# Side-chain replacements in a minibinder for a CBS domain protein

The target is a CBS domain-containing protein from Alphaproteobacteria.

Target sequence: MQQRHLREIIAGGKLVSVDGNTTVVEAARVMTQSRIGALVVMHGNNIEGIFSERDVVNRVVARGLDPKSTSVYDVMTTPVITAGPETKAIDALRTMQESGFRHLPVCDDGHPLGVVSLRDFLGAEMAEVQDEISFEHAIEEELW

The site centers on a target strand running from Val80 to Ala83, the loops on either side of it, and a neighboring helix that carries Asp91, Thr95 and Glu98. The binder is an 80-residue miniprotein.

Starting binder sequence: ESLTVEFTYPDDDGSPNTFRATAPADLSDPEAVEEALESALKLLRRIRRALGLDDDDDFTFSISFSRGGFVYELRRRRRR

Co-folded model of the target and the binder:
């Protein structure tokens, strides 16, 4: 199977980021205007977190917090996992599926280059990882 | 202020692959540093397991701290 690397997936895409002091309502506007589901959260040149549509639901709305007065820093996902651009797409996908995160910032030497989402992977990549998961579950069920 | 744990492992052709976990932390508070470090290591351990890298010799770790652009790094000693 031909192996893609993350640098190929993020090529032609755009990186959208906000400062951690950004309010949730403003971050939501940025996501909507940019048609993206997650933002990289920065402090200066350093990535400190990722803030997603799921975070808005789970950490703001479900907690009864006011999006107009809540900062992204207080509700973002931390620790943030990032991967280098030479990481194989299949390894990144495996990681994302097993760990339950849907967005993975790609960074080179601390500099964010882009974000991959689960929708950016090819059907063949998705099928390969799904077959591994199903095989492991079948073995566990048999050994019980 | 933040801390970063990075692990690096070779893929099948020997090229390095890297994952990082970055957590904000008050670096002047030892308990906050310990908590952030444990969170980062726990998450990287899950990633390591998902990739089949359970043997200590399959990867290297480094830990760095960032304050105002200054980076202080520690590396895990390789097992003999």
């Amino acid at each position: 199977m031909q192996q893609r690397h993350l640098r190929e997936i993020i090529a032609g895409g755009k990186l959208v980021s906000v400062d951690g002091n950004t309010t949730v309502v403003e971050a939501a506007r940025v996501m909507t205007q940019s048609r993206i589901g997650a933002l990289v959260v920065m402090h200066g040149n350093n990535i400190e977190g990722i803030f997603s549509e799921r975070d808005v639901v789970n950490r703001v709305v479900a907690r009864g917090l006011d999006p107009k007065s809540t900062s992204v820093y207080d509700v973002m996902t931390t620790p943030v996992i990032t991967a280098g651009p030479e990481t194989k797409a299949i390894d990144a996908l495996r990681t994302m599926q097993e760990s339950g995160f849907r967005h993975l910032p790609v960074c080179d030497d601390g500099h964010p280059l882009g974000v991959v989402s689960l929708r950016d992977f090819l059907g063949a990549e998705m099928a390969e990882v799904q077959d591994e998961i199903s095989f492991e579950h079948a073995i566990e069920e048999e050994l019980w | 202020e933040s801390l970063t744990v990075e692990f690096t492992y070779p893929d099948d052709d020997g090229s390095p692959n890297t994952f990082r976990a970055t957590a904000p932390a008050d670096l002047s508070d030892p308990e906050a540093v310990e908590e952030a470090l444990e969170s980062a290591l726990k998450l990287l351990r899950r990633i390591r397991r998902a990739l089949g890298l359970d043997d200590d010799d399959d990867f290297t770790f480094s830990i760095s701290f960032s304050r105002g652009g200054f980076v202080y790094e520690l590396r895990r000693r390789r097992r003999r």

The binder's second strand pairs with the target's strand through backbone hydrogen bonds, while its first strand and first helix reach the surrounding surface. All structures are computed, and each change in binding is a model's estimate of interface quality, not a measurement. Every replacement is made in the binder, and each variant is built on and compared with the current lead, initially the starting design.

## Glutamate in place of Arg20

Arg20, on the binder's second strand, shares a backbone hydrogen bond with target Thr82. With glutamate here, computed binding goes down, and the binder has no reliable placement. Repulsion from the target's nearby Asp109 is a plausible cause.

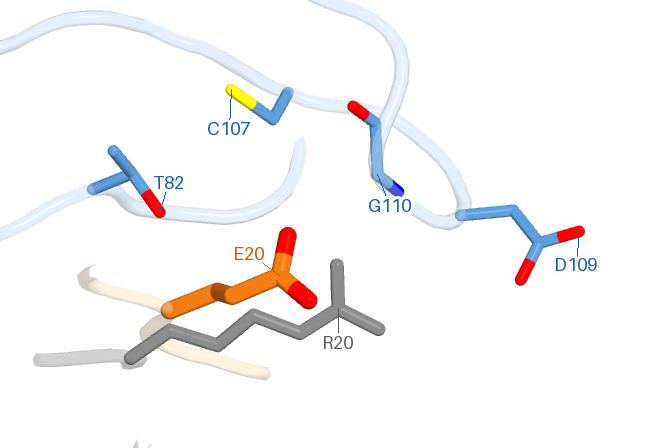
Glutamate in place of Arg20, overlaid on the earlier pose near target Thr82 and Asp109, with the old side chain gray, the new one orange and target residues blue. The close-ups each come from a single predicted structure, whose polar contacts are dashed; the text goes by what most predictions agree on, which may be fewer bonds.

## Leucine in place of Asn17

Asn17, on the same strand, grazes target Glu86, Thr87 and Lys88. Leucine is predicted to weaken binding. The docking becomes uncertain, perhaps because a bulky, branched side chain fits poorly against this polar loop.

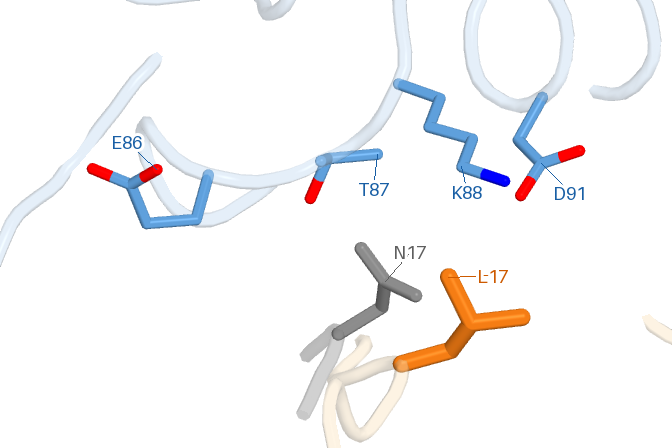
Leucine in place of Asn17, overlaid on the earlier pose beside target Glu86, Thr87 and Lys88.

## Lysine in place of Arg20

Lysine keeps the positive charge of the residue paired with target Thr82. Computed binding falls, and no dependable pose emerges. Charge alone seems insufficient, so arginine's reach or its flat guanidinium group may matter.

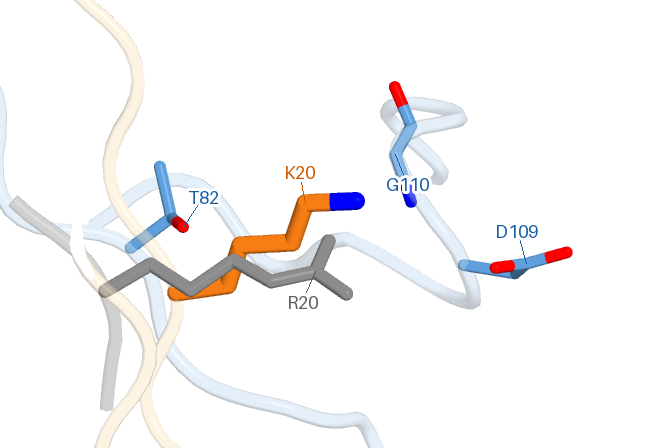
Lysine in place of Arg20, overlaid on the earlier pose near target Thr82 and Asp109.

## Glutamate in place of Ala50

Ala50, in the binder's first helix, rests against target Glu98. The replacement lowers computed binding and leaves the complex poorly defined. It would bring two acidic side chains together, probably at the cost of both crowding and repulsion.

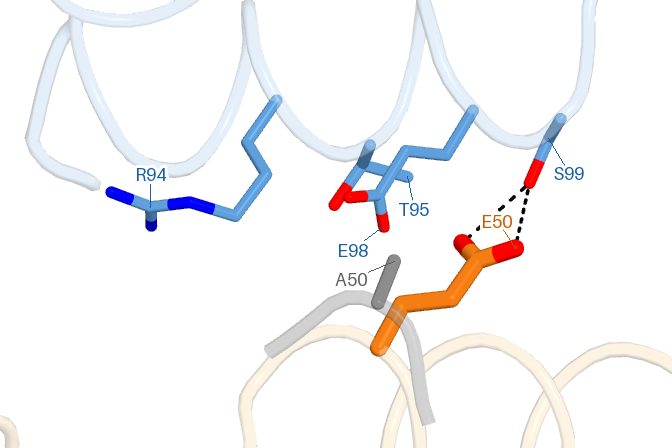
Glutamate in place of Ala50, with target Arg94, Thr95 and Glu98.

## Histidine in place of Arg46, asparagine in place of Leu51

In that helix, Arg46 hydrogen-bonds to the backbone of target Glu98 and leans on Ser99, while Leu51 lies against target Asp91. Together the replacements are predicted to weaken binding. The binder's position is unresolved. Histidine may lack the reach and asparagine the nonpolar surface, but their effects cannot be separated.

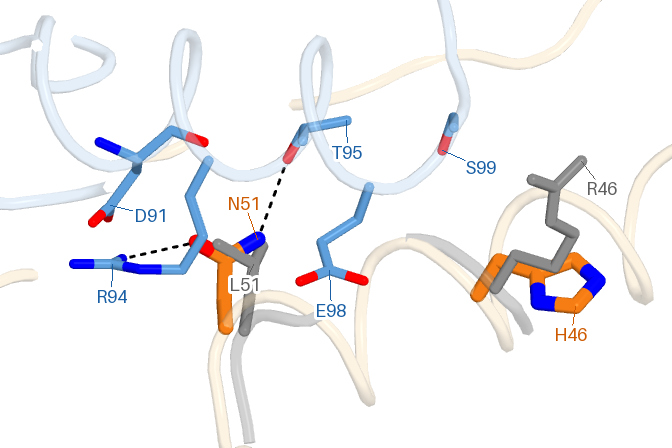
Histidine in place of Arg46 and asparagine in place of Leu51, with target Asp91, Glu98 and Ser99.

## Glycine in place of Ile47

Ile47 extends from the binder's helix to target Ile81 and Thr95. Computed binding goes down with glycine, and no convincing arrangement remains. Removing the side chain likely leaves a hydrophobic gap and may loosen the helix.

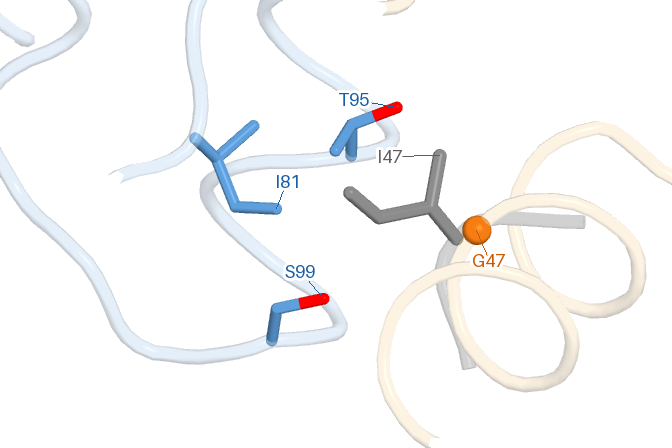
Glycine in place of Ile47, overlaid on the earlier pose beside target Ile81 and Thr95.

## Alanine in place of Asn17, valine in place of Leu43

Asn17 skims the target's Glu86 to Lys88 loop, and the helical Leu43 covers target Pro79 and Ile81. Computed binding goes up, making this variant the current lead.

Ala17 still brushes Glu86 and Thr87, and Val43 keeps only Ile81. The binder's Thr18 gains a backbone hydrogen bond to target Thr87, while its Ser39 loses touch with Pro79 and its Ile47 with Ile81. Smaller side chains may let the strand settle closer, though neither replacement can be credited alone.

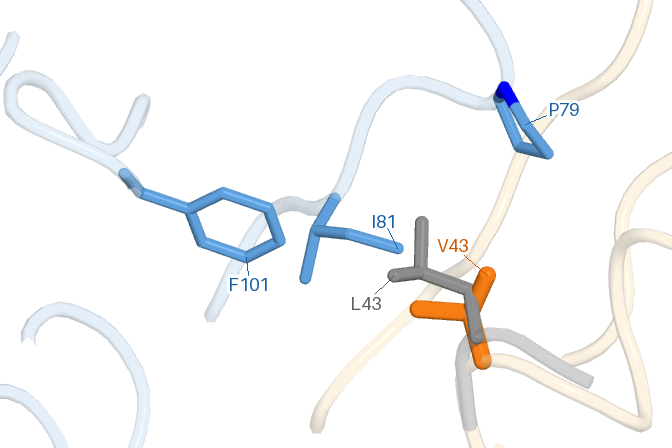
Valine in place of Leu43, with target Pro79, Ile81 and Phe101.

## Methionine in place of Ser15, glutamate in place of Ala17

Ser15 makes no lasting contact with the target, and Ala17 lightly meets target Glu86 and Thr87. This pair is predicted to weaken binding sharply, with no trustworthy pose. Glutamate may be too large and too close to Glu86, although methionine could also contribute.

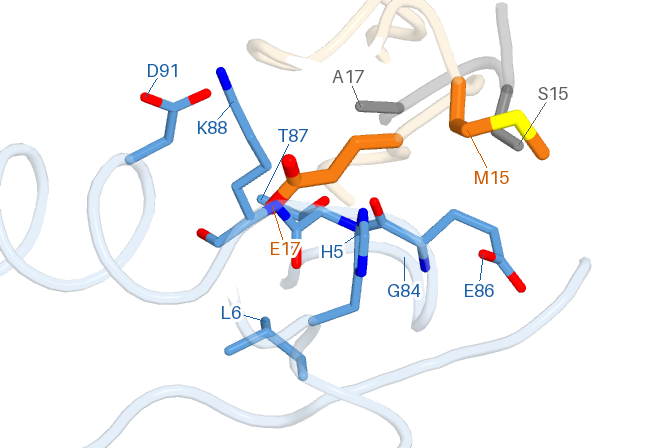
Methionine in place of Ser15 and glutamate in place of Ala17, overlaid on the earlier pose near target Glu86, Thr87 and Lys88.

## Glutamine in place of Asp11, glycine in place of Ala40

Asp11, on the binder's first strand, lies against target Lys88, and the helical Ala40 just reaches target Pro79. The replacements are predicted to strengthen binding, and both pass into the current lead.

Gln11 hydrogen-bonds to the backbone of target Glu86 and Lys88, and the binder's Asp13 forms a salt bridge with Lys88. Gly40 makes no regular contact, and Thr18 loses its bond to target Thr87. Glutamine's longer reach and its ability to donate hydrogen bonds offer a likely explanation, but glycine's share is unknown.

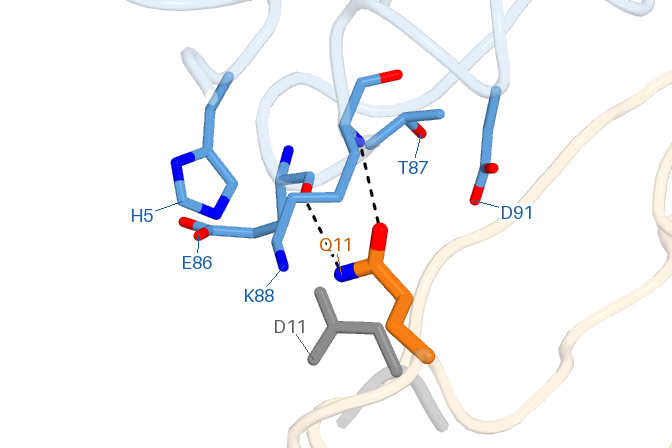
Glutamine in place of Asp11, with target Glu86, Thr87 and Lys88.

## Leucine in place of Tyr9

Tyr9, also on the first strand, hydrogen-bonds to target Asp91. With leucine, computed binding drops steeply. Leu9 makes no sustained contact, and although Gln11 now leans on target Lys88, the Asp13 salt bridge disappears. Tyrosine's hydroxyl and long ring probably help anchor this end of the binder.

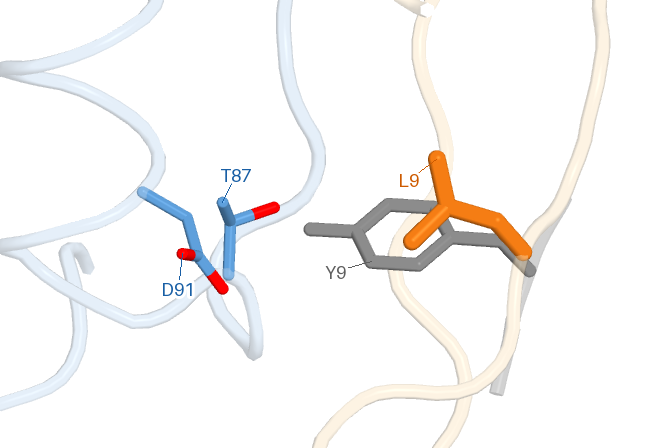
Leucine in place of Tyr9, with target Thr87 and Asp91.

## Threonine in place of Gln11, leucine in place of Phe19

Gln11 bonds to the target backbone at Glu86 and Lys88, while Phe19, on the second strand, nestles among target Ala83, Thr87 and Thr95. Computed binding goes far down, and the docking is undetermined. Threonine may be too short for the loop and leucine too small for the hollow, and either could account for the loss.

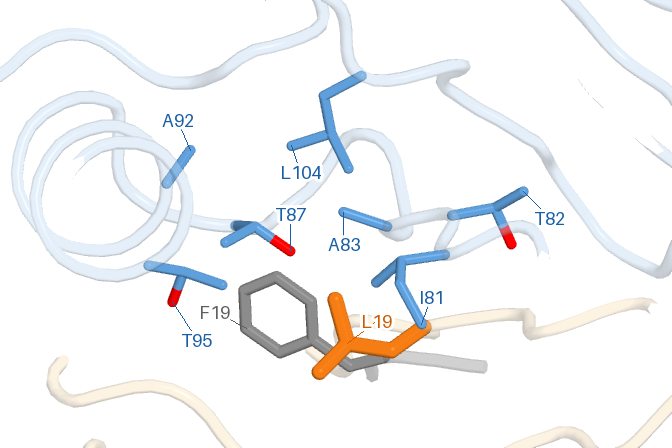
Leucine in place of Phe19, overlaid on the earlier pose among target Ala83, Thr87 and Thr95.

## Leucine in place of Ala21

Ala21, on the second strand, has only glancing contact with target Pro79, Val80 and Ile81. Leucine is predicted to weaken binding. It presses against Pro79 and Ile81, but the binder's Pro24 comes away from target Tyr73. The extra bulk may shift the strand, trading one contact for another.

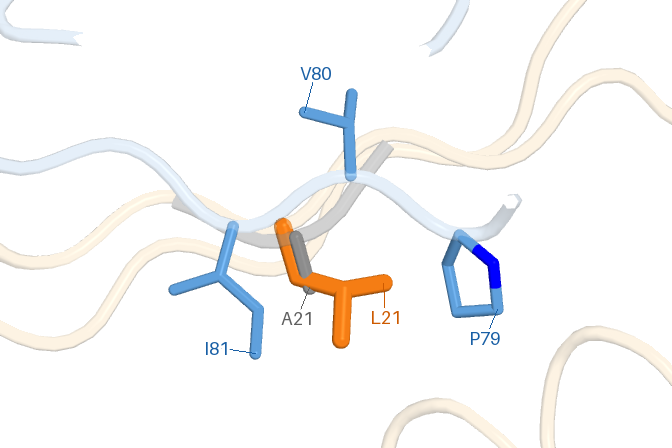
Leucine in place of Ala21, with target Pro79, Val80 and Ile81.

## Lysine in place of Glu1, glycine in place of Pro24

The terminal Glu1 grazes target Glu48, and Pro24 sits against target Tyr73 and Thr78. Computed binding declines. Lys1 finds no stable partner, and Gly24 retains only a faint contact with Thr78. Losing proline's rigid ring is a plausible cause, though the lysine may share responsibility.

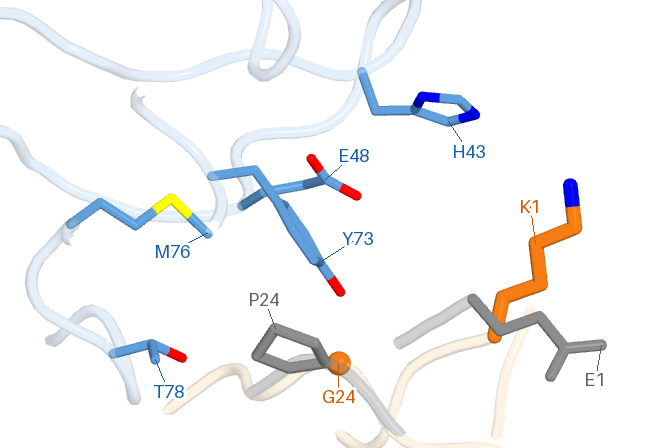
Lysine in place of Glu1 and glycine in place of Pro24, with target Glu48, Tyr73 and Thr78.

## Isoleucine in place of Gln11

Here Gln11, bonded to the backbone of target Glu86 and Lys88, is replaced alone. Isoleucine is predicted to weaken binding greatly, and the binder finds no well-supported position. Its side chain cannot form hydrogen bonds, which supports a role for glutamine's amide.

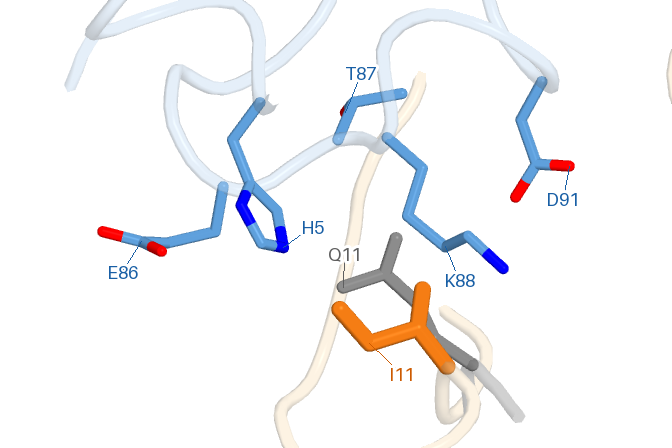
Isoleucine in place of Gln11, with target Glu86, Thr87 and Lys88.

## Serine in place of Thr18

Thr18 pairs, backbone to backbone, with target Gly84. Computed binding goes up with serine, and this variant becomes the current lead. Ser18 keeps that pairing and restores the backbone hydrogen bond to target Thr87, while Gln11 gains contact with target Lys88. Dropping a methyl group may let the strand fit the loop more closely.

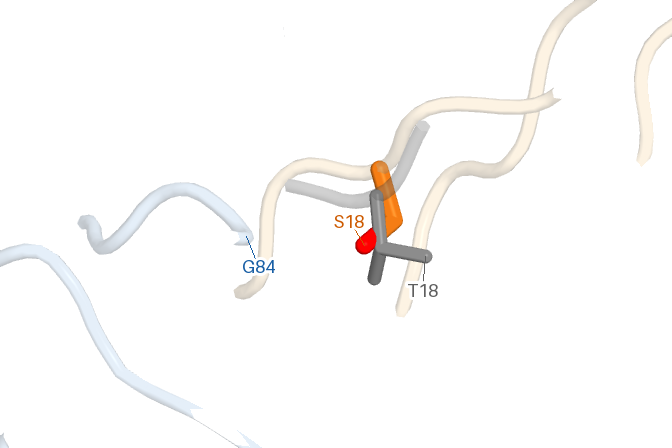
Serine in place of Thr18, with target Gly84.

## Serine in place of Arg20, glycine in place of Asp54

In the current lead, Arg20 pairs with target Thr82 and also lies against target Asp109, forming a salt bridge. Asp54, in a binder loop, has no consistent target contact. The variant lowers computed binding.

Ser20 preserves the backbone bond but loses Asp109, and Gly54 remains out of contact. The binder's Phe19 gains contact with target Ala92. The missing salt bridge is the likelier cause, although glycine could affect the fold.

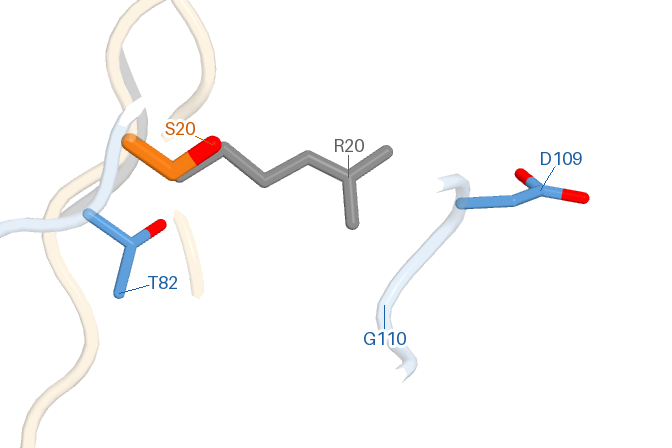
Serine in place of Arg20, with target Thr82 and Asp109.

## Arginine in place of Ser39

Ser39, in the binder's helix, again rests on target Pro79 in the current lead. Arginine is predicted to weaken binding. It keeps that contact and adds a hydrogen bond to target Thr78, so the contacts do not explain the decline.

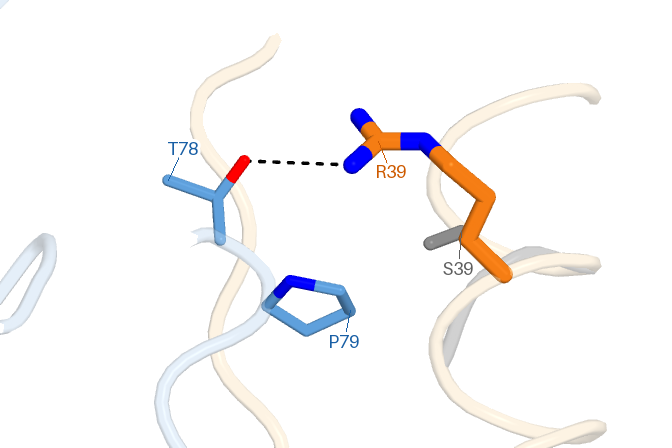
Arginine in place of Ser39, with target Thr78 and Pro79.

## Aspartate in place of Glu1

Glu1 has only marginal contact with target Glu48. With the shorter aspartate, computed binding goes down. The same light contact persists, leaving no evident reason for the change.

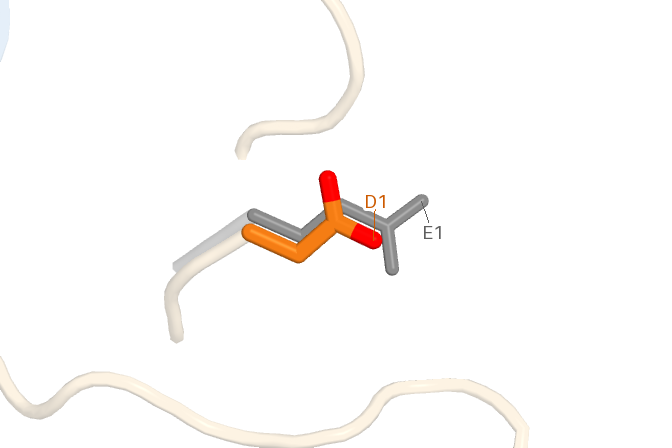
Aspartate in place of Glu1, with no target residue close enough to be drawn.

## Tyrosine in place of Glu1, lysine in place of Arg20

Glu1 skims target Glu48, while Arg20 engages target Thr82 and Asp109. The combination is predicted to weaken binding substantially. Tyr1 makes no lasting contact, and Lys20 keeps the backbone bond but loses Asp109 despite its charge. This agrees with the earlier lysine variant, though tyrosine may add to the loss.

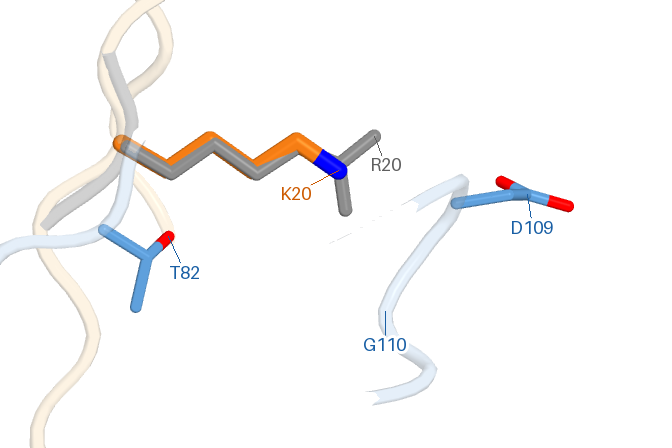
Lysine in place of Arg20, with target Thr82 and Asp109.

## The final design

The best design is the Ser18 variant, which also carries Gln11, Ala17, Gly40 and Val43. Its computed binding is far stronger than the starting design's, and its interface is predicted with confidence.

Final binder sequence: ESLTVEFTYPQDDGSPASFRATAPADLSDPEAVEEALESGLKVLRRIRRALGLDDDDDFTFSISFSRGGFVYELRRRRRR

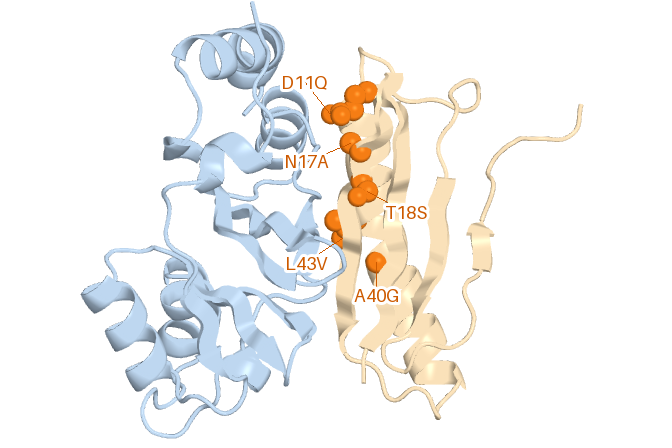
The whole final complex, with the target pale blue, the binder pale orange and the side chains that differ from the start as orange spheres.

## What this target wants from a binder

The predictions favor a binder strand whose positions 18, 20 and 22 pair with the backbone of target Gly84, Thr82 and Val80. Along it, they favor small residues at 17, 18 and 21, and arginine at 20, within reach of target Asp109. Phe19 fills the space among target Ala83, Thr87 and Thr95, and Pro24 meets target Tyr73 and Thr78, although neither is tested alone.

Around target Lys88 and Asp91, the favored chemistry is polar. The binder's Tyr9 bonds to Asp91, its Gln11 reaches the loop backbone, and its Asp13 pairs with Lys88. The binder's helix supplies nonpolar contacts, with Val43 on target Ile81, Ile47 on Thr95, Ala50 on Glu98 and Leu51 on Asp91.

The predictions disfavor aliphatic replacements at binder positions 9 and 11, added bulk at 17, 21 and 39, glycine at 47, and glutamate at 20 or 50, near acidic target residues. Even conservative replacements, such as lysine for Arg20 or aspartate for Glu1, lower computed binding, and an added contact does not guarantee a predicted gain.